Researcher: The target is the C-type lysozyme inhibitor domain-containing protein from Pseudomonas.

Target sequence: MRLYGVTLTLLALLGGCVSQPGGAPWTHWVCDGDIDLHWRHVDGAADQVEVRLEATERVYQLNRQEVGSGTFYTDGQLAFHSKGKQGLVYWAQTDELIGRGCKAPGK

Starting nanobody sequence: QWQLVESGGGLVQAGGSLRLSCTASGFTVSRYTMGWYRQTAGNEREWVAFITRSGGIRYADSVKGRFTISRDNAKNTVYLQMNSLKPEDTAVYYCAADRPREFSESWGQGTPVTVSS

Every structure and binding outcome discussed here is a computational prediction, not a measurement.

The first design combines T33I and R101D, numbered sequentially along the chain. Binder T33 in CDR1 rests on target L97, while R101 in CDR3 touches target Y90, hydrogen-bonds to the A92 backbone and forms a salt bridge with D95. Is the predicted effect on affinity enhancing, neutral or detrimental?

Modeller: Detrimental, so the starting design remains the incumbent, our running best. No reliable bound arrangement emerges. An aspartate near target D95 may be repelled, but the two swaps cannot be judged separately.

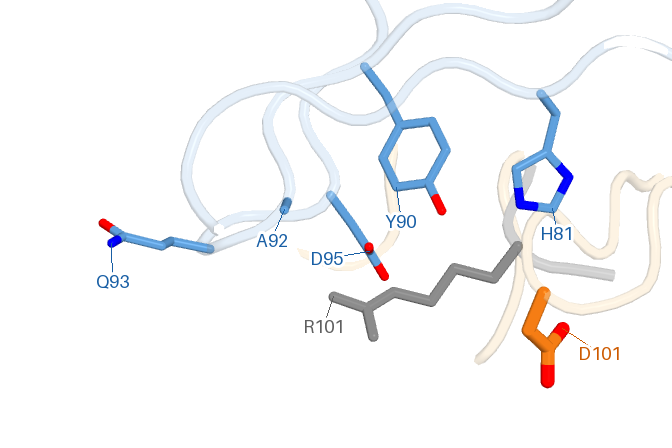
R101D beside target Y90, A92 and D95, with the old side chain gray, the new one orange and target residues blue. In every panel, a dashed line is a polar contact in that particular model; a bond that most other predictions lack is treated as absent in the text.

Researcher: Binder T33 touches target L97, and R53 in CDR2 lies against target T94, hydrogen-bonding to its backbone. Any binding penalty from T33K with R53Y?

Modeller: Yes, a large predicted penalty, and neither is kept. The binder's placement is too uncertain to read contacts. A charge beside hydrophobic L97 could be responsible, as could losing the arginine's hydrogen bond.

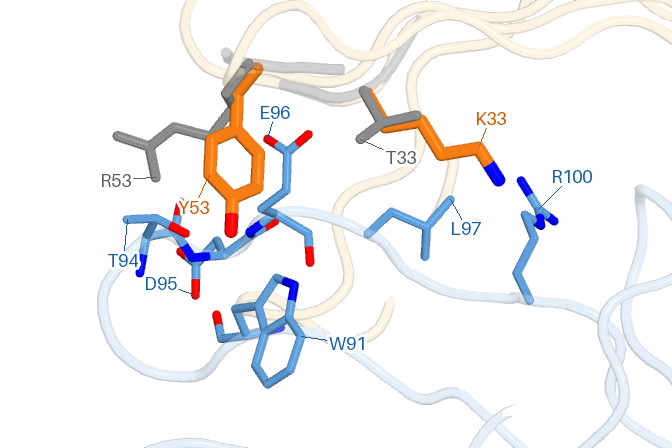
T33K and R53Y laid onto the earlier design's pose, near target T94, E96 and L97.

Researcher: Binder F50 in CDR2 also leans on target L97. Would F50D disrupt binding?

Modeller: No, predicted binding looks undisturbed, and the incumbent stays. D50 has no lasting partner, while binder R58 trades its contact with target I35 for a hydrogen bond to the I98 backbone. That bond may offset the lost packing.

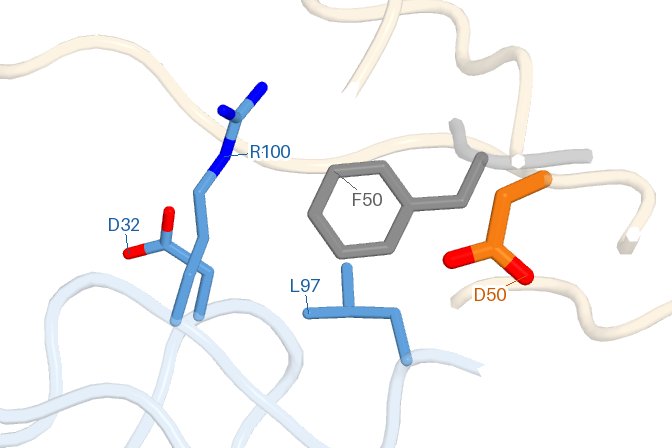
F50D with target D32, L97 and R100.

Researcher: Binder P100 in CDR3 sits against target L88 and Y90. Is binding impaired by P100V?

Modeller: Not at all; it is predicted to be enhanced, and this design becomes the incumbent. Valine keeps both contacts and also reaches target D95 and L97, though binder R101 comes off Y90. The branched side chain probably fits this largely hydrophobic patch better, and removing proline's ring may let the loop settle.

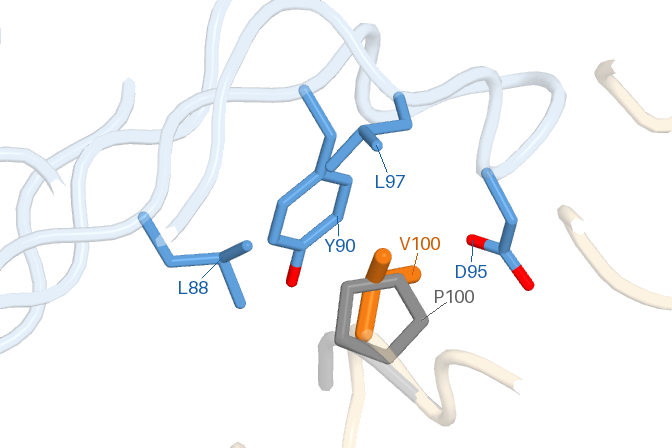
P100V with target L88, Y90, D95 and L97.

Researcher: Binder G56 in CDR2 has no consistent contact with the target. Can you tell me whether G56R improves or worsens binding?

Modeller: It greatly improves predicted binding and is carried forward. Arginine hydrogen-bonds to the backbone of target L97 and I98. Binder Y37 loses a hydrogen bond to target D32, binder E44 a salt bridge to target K103, and binder T52 its packing against target E96. A long hydrogen-bond donor anchored to the strand apparently outweighs those losses.

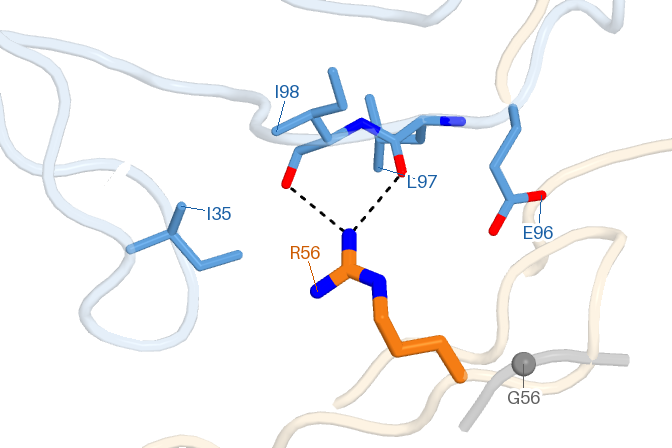
G56R with target I35, E96, L97 and I98.

Researcher: Binder S104 in CDR3 has no regular partner on the target. How would you classify S104P: enhancing, neutral or detrimental?

Modeller: Strongly detrimental in the prediction, so serine stays. There is no dependable pose to inspect. Proline restricts the backbone and removes its amide hydrogen, which might distort the loop carrying binder F103 and E105, both of which touch the target.

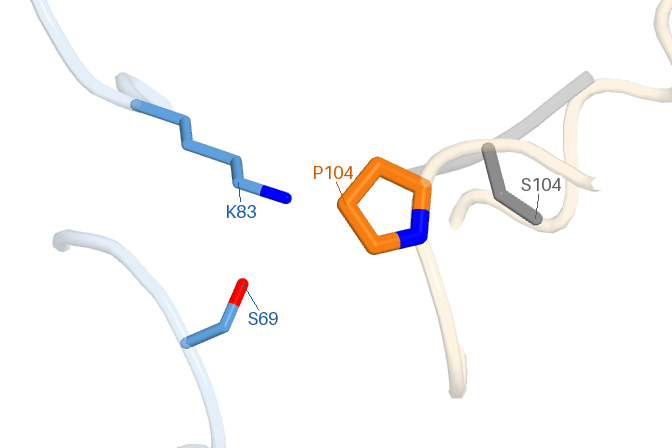
S104P with target S69 and K83.

Researcher: In the incumbent, binder R101 bonds to the target's A92 backbone and lies against D95, forming a salt bridge. Any binding penalty from R101G?

Modeller: Yes, a computed penalty, and the swap is dropped. Glycine only grazes target Y90 and D95, and binder V100 shifts from D95 to L97. Losing the arginine's polar contacts is a likely cause, perhaps along with a floppier loop.

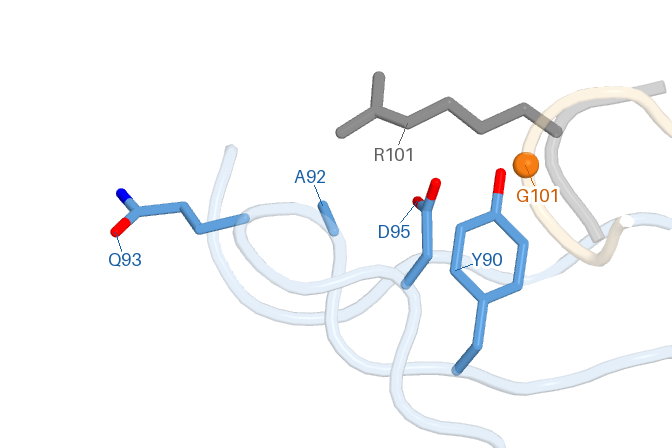
R101G with target Y90, A92, Q93 and D95.

Researcher: Binder F50 still rests on target L97. Would F50L disrupt binding?

Modeller: Yes, modelled binding is severely disrupted, so F50 stays. Leucine makes no sustained contact, and binder R56 loses its bond to the target's I98 backbone. F50D also gave up L97 without a penalty, so that loss alone is no explanation. The ring may matter more now that R56 is present, perhaps by helping to position it.

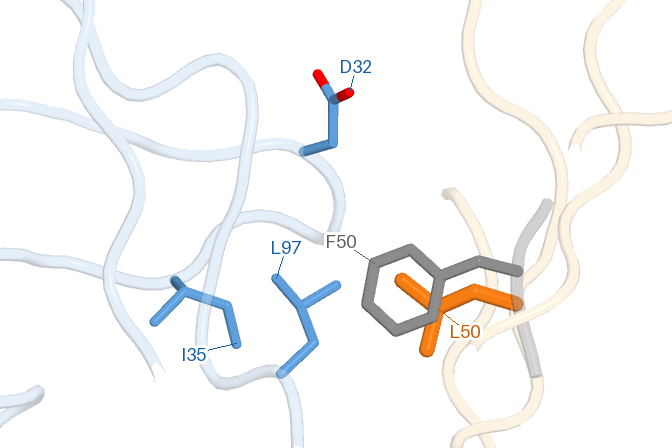
F50L with target D32, I35 and L97.

Researcher: Binder R58 in CDR2 lies against target G33 and I35. Does R58K improve or worsen binding?

Modeller: Neither; the prediction looks neutral, and the incumbent keeps arginine. Lysine touches the same residues, suggesting that either long, positive side chain can supply this packing.

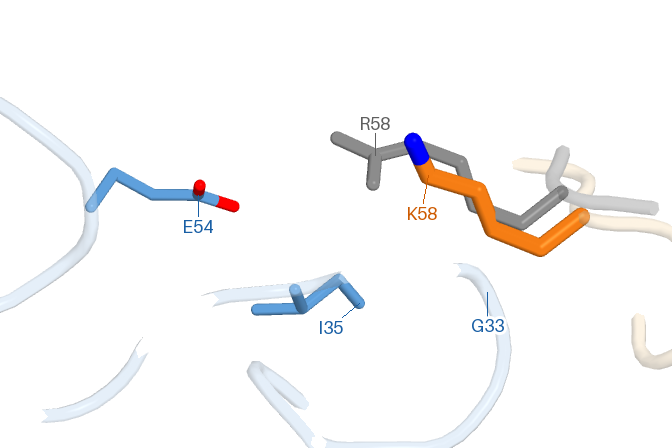
R58K with target G33, I35 and E54.

Researcher: Binder Y59 in CDR2 only brushes target G33. Is Y59T enhancing, neutral or detrimental for affinity?

Modeller: Detrimental to predicted affinity, so it is set aside. Threonine has no stable target contact, although binder R56 gains a salt bridge with target E96. The contacts don't explain this result.

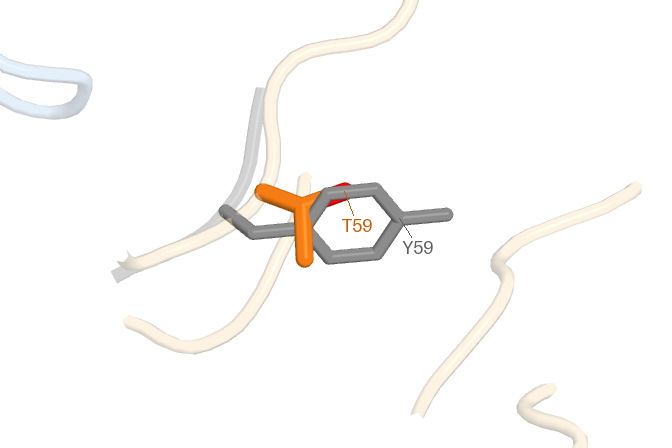
Y59T, with no target residue near enough to be drawn.

Researcher: Binder S104 still makes no regular contact with the target. Any binding penalty from S104W?

Modeller: Yes, a heavy one is predicted, and the incumbent stands. Tryptophan finds no partner either, and binder V100 loses its packing against target L88 and D95. Together with S104P, this suggests that the shape of CDR3 depends on a small, unconstrained residue here.

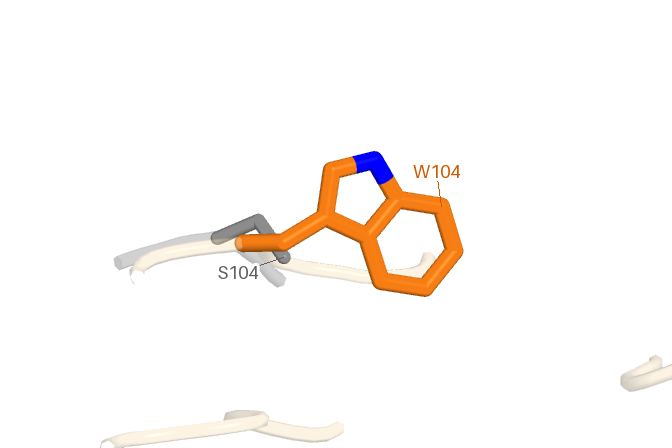
S104W, with no target residue within drawing range.

Researcher: In CDR3, binder D98 lies against target R100 in a salt bridge, and binder V100 touches target L88, Y90 and D95. Would D98Y with V100N disrupt binding?

Modeller: No, the pair enhances predicted binding and gives a new incumbent. Tyrosine lies against target L97 and R100. Asparagine keeps the valine's contacts and adds hydrogen bonds to the backbone and side chain of target D95. Binder R101 regains Y90 but loses its salt bridge to D95. Aromatic packing and the new hydrogen bonds plausibly repay the lost charge pairs, but neither swap can take the credit alone.

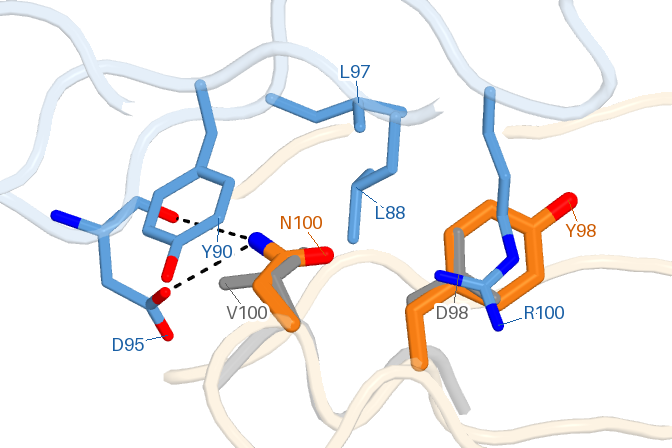
D98Y and V100N with target L88, Y90, D95, L97 and R100.

Researcher: Binder R101 now touches target Y90 and bonds to the A92 backbone. Is binding impaired by R101L?

Modeller: No, it is predicted to be preserved, and the incumbent is unchanged. Leucine only skims target H81 and Y90. With binder N100 engaging D95 and the salt bridge already gone, arginine may be more dispensable than it was for R101G. Leucine should also loosen the loop less than glycine.

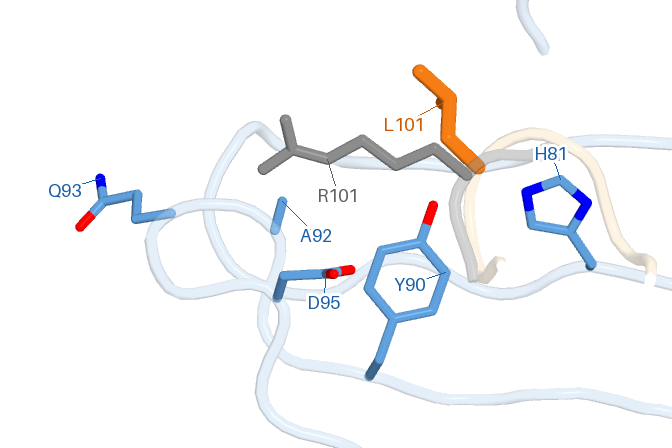
R101L with target H81, Y90, A92 and D95.

Researcher: Binder F50 contacts target L97, and binder Y98 contacts target L97 and R100. Can you tell me whether F50I with Y98H improves or worsens binding?

Modeller: It sharply worsens computed binding, and both are discarded. Isoleucine touches target D32 instead of L97, while histidine keeps the tyrosine's contacts and hydrogen-bonds to target R100. Binder Y37 gains a bond to target D32, and binder R101 a salt bridge to target D95. However, binder R56 loses its backbone bonds to target L97 and I98, and binder K64 its salt bridge to target D34. The effect on R56 echoes F50L, which hints at position 50 without clearing Y98H.

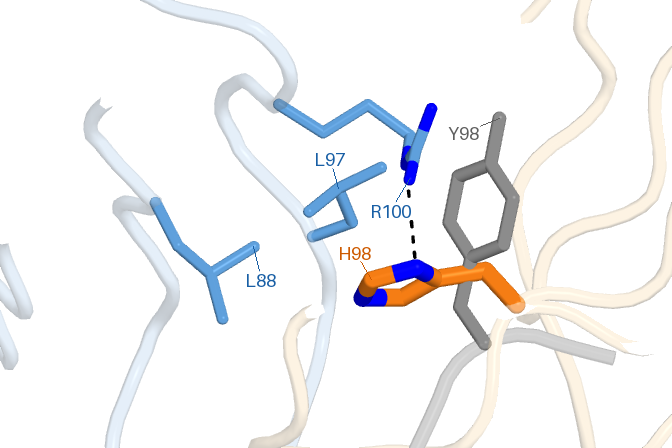
Y98H with target L88, L97 and R100.

Researcher: Binder N100 sits against target L88, Y90 and D95 and hydrogen-bonds to D95. How would you classify N100P: enhancing, neutral or detrimental?

Modeller: Highly detrimental to predicted binding, so asparagine stays. Proline keeps the packing but cannot donate hydrogen bonds, which is probably central to the loss. Elsewhere, binder R56, R58 and K64 lose their links to target I98, G33 and D34 respectively. New bonds from binder Y37 to target D32 and R100, and packing of binder T52 against target E96, apparently fail to compensate.

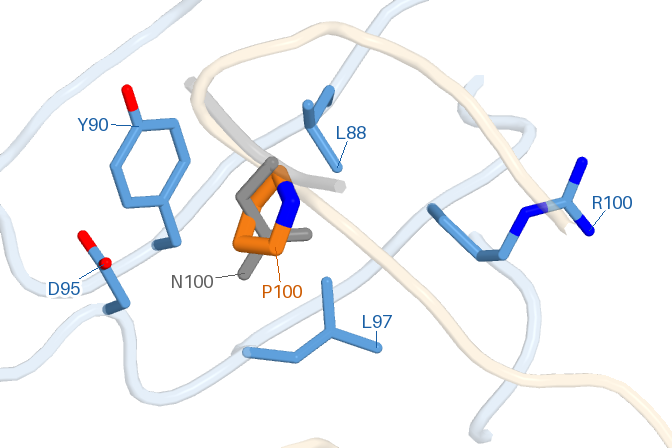
N100P with target L88, Y90, D95 and L97.

Researcher: Binder F103 in CDR3 nestles among target H81, S82, K83, G87, L88 and R100. Any binding penalty from F103W?

Modeller: None is predicted, and no bonus either, so phenylalanine stays. Tryptophan covers much the same surface, gaining target Q86 and losing R100. Binder R56 and R101 lose their backbone bonds to target I98 and A92 respectively, and binder N100 comes off target L88. The site seems to accept a larger ring without rewarding it.

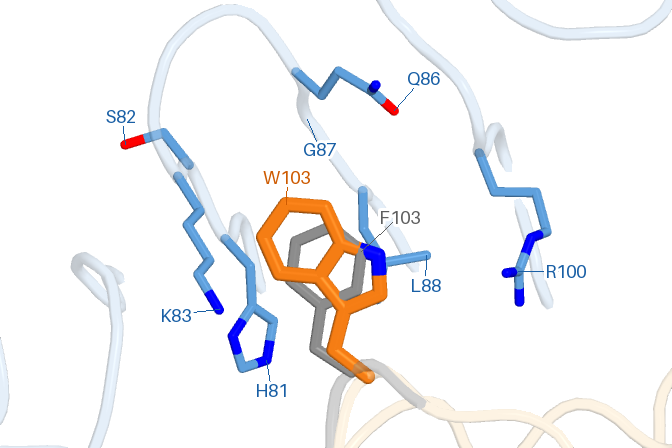
F103W with target H81, S82, K83, Q86, G87 and L88.

Researcher: Which design ranks highest overall?

Modeller: The one carrying G56R, D98Y and P100N, the last by way of valine. Its predicted binding is far better than the starting design's, and its interface is modelled with confidence.

Its sequence: QWQLVESGGGLVQAGGSLRLSCTASGFTVSRYTMGWYRQTAGNEREWVAFITRSGRIRYADSVKGRFTISRDNAKNTVYLQMNSLKPEDTAVYYCAAYRNREFSESWGQGTPVTVSS

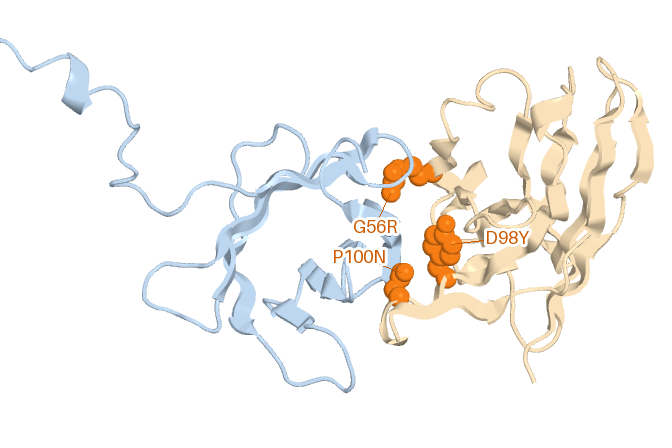
The whole final complex, with the target pale blue, the binder pale orange and the side chains that differ from the start as orange spheres.

Researcher: What does this target want from a binder?

Modeller: The predictions favor packing around target L88, Y90 and L97, combined with hydrogen bonds along the stretch from T94 to I98. On the binder, that means arginine at 56 to reach the target backbone, and a compact hydrogen-bond donor, asparagine, at 100 to engage target D95, together with tyrosine at 98. They also favor phenylalanine at 50 once R56 is present, and accept either phenylalanine or tryptophan at 103. Binder T52 and S54 bond to target E96, and binder E105 pairs with target R100, though no swap tests these.

Lysine is tolerated at binder position 58, as is leucine at 101 alongside Y98 and N100. The predictions disfavor proline at 100, proline or tryptophan at 104, threonine at 59, leucine at 50 alongside R56, and glycine at 101 where arginine pairs with target D95. Binder positions 59 and 104 show that a residue with little or no target contact is not necessarily free to change.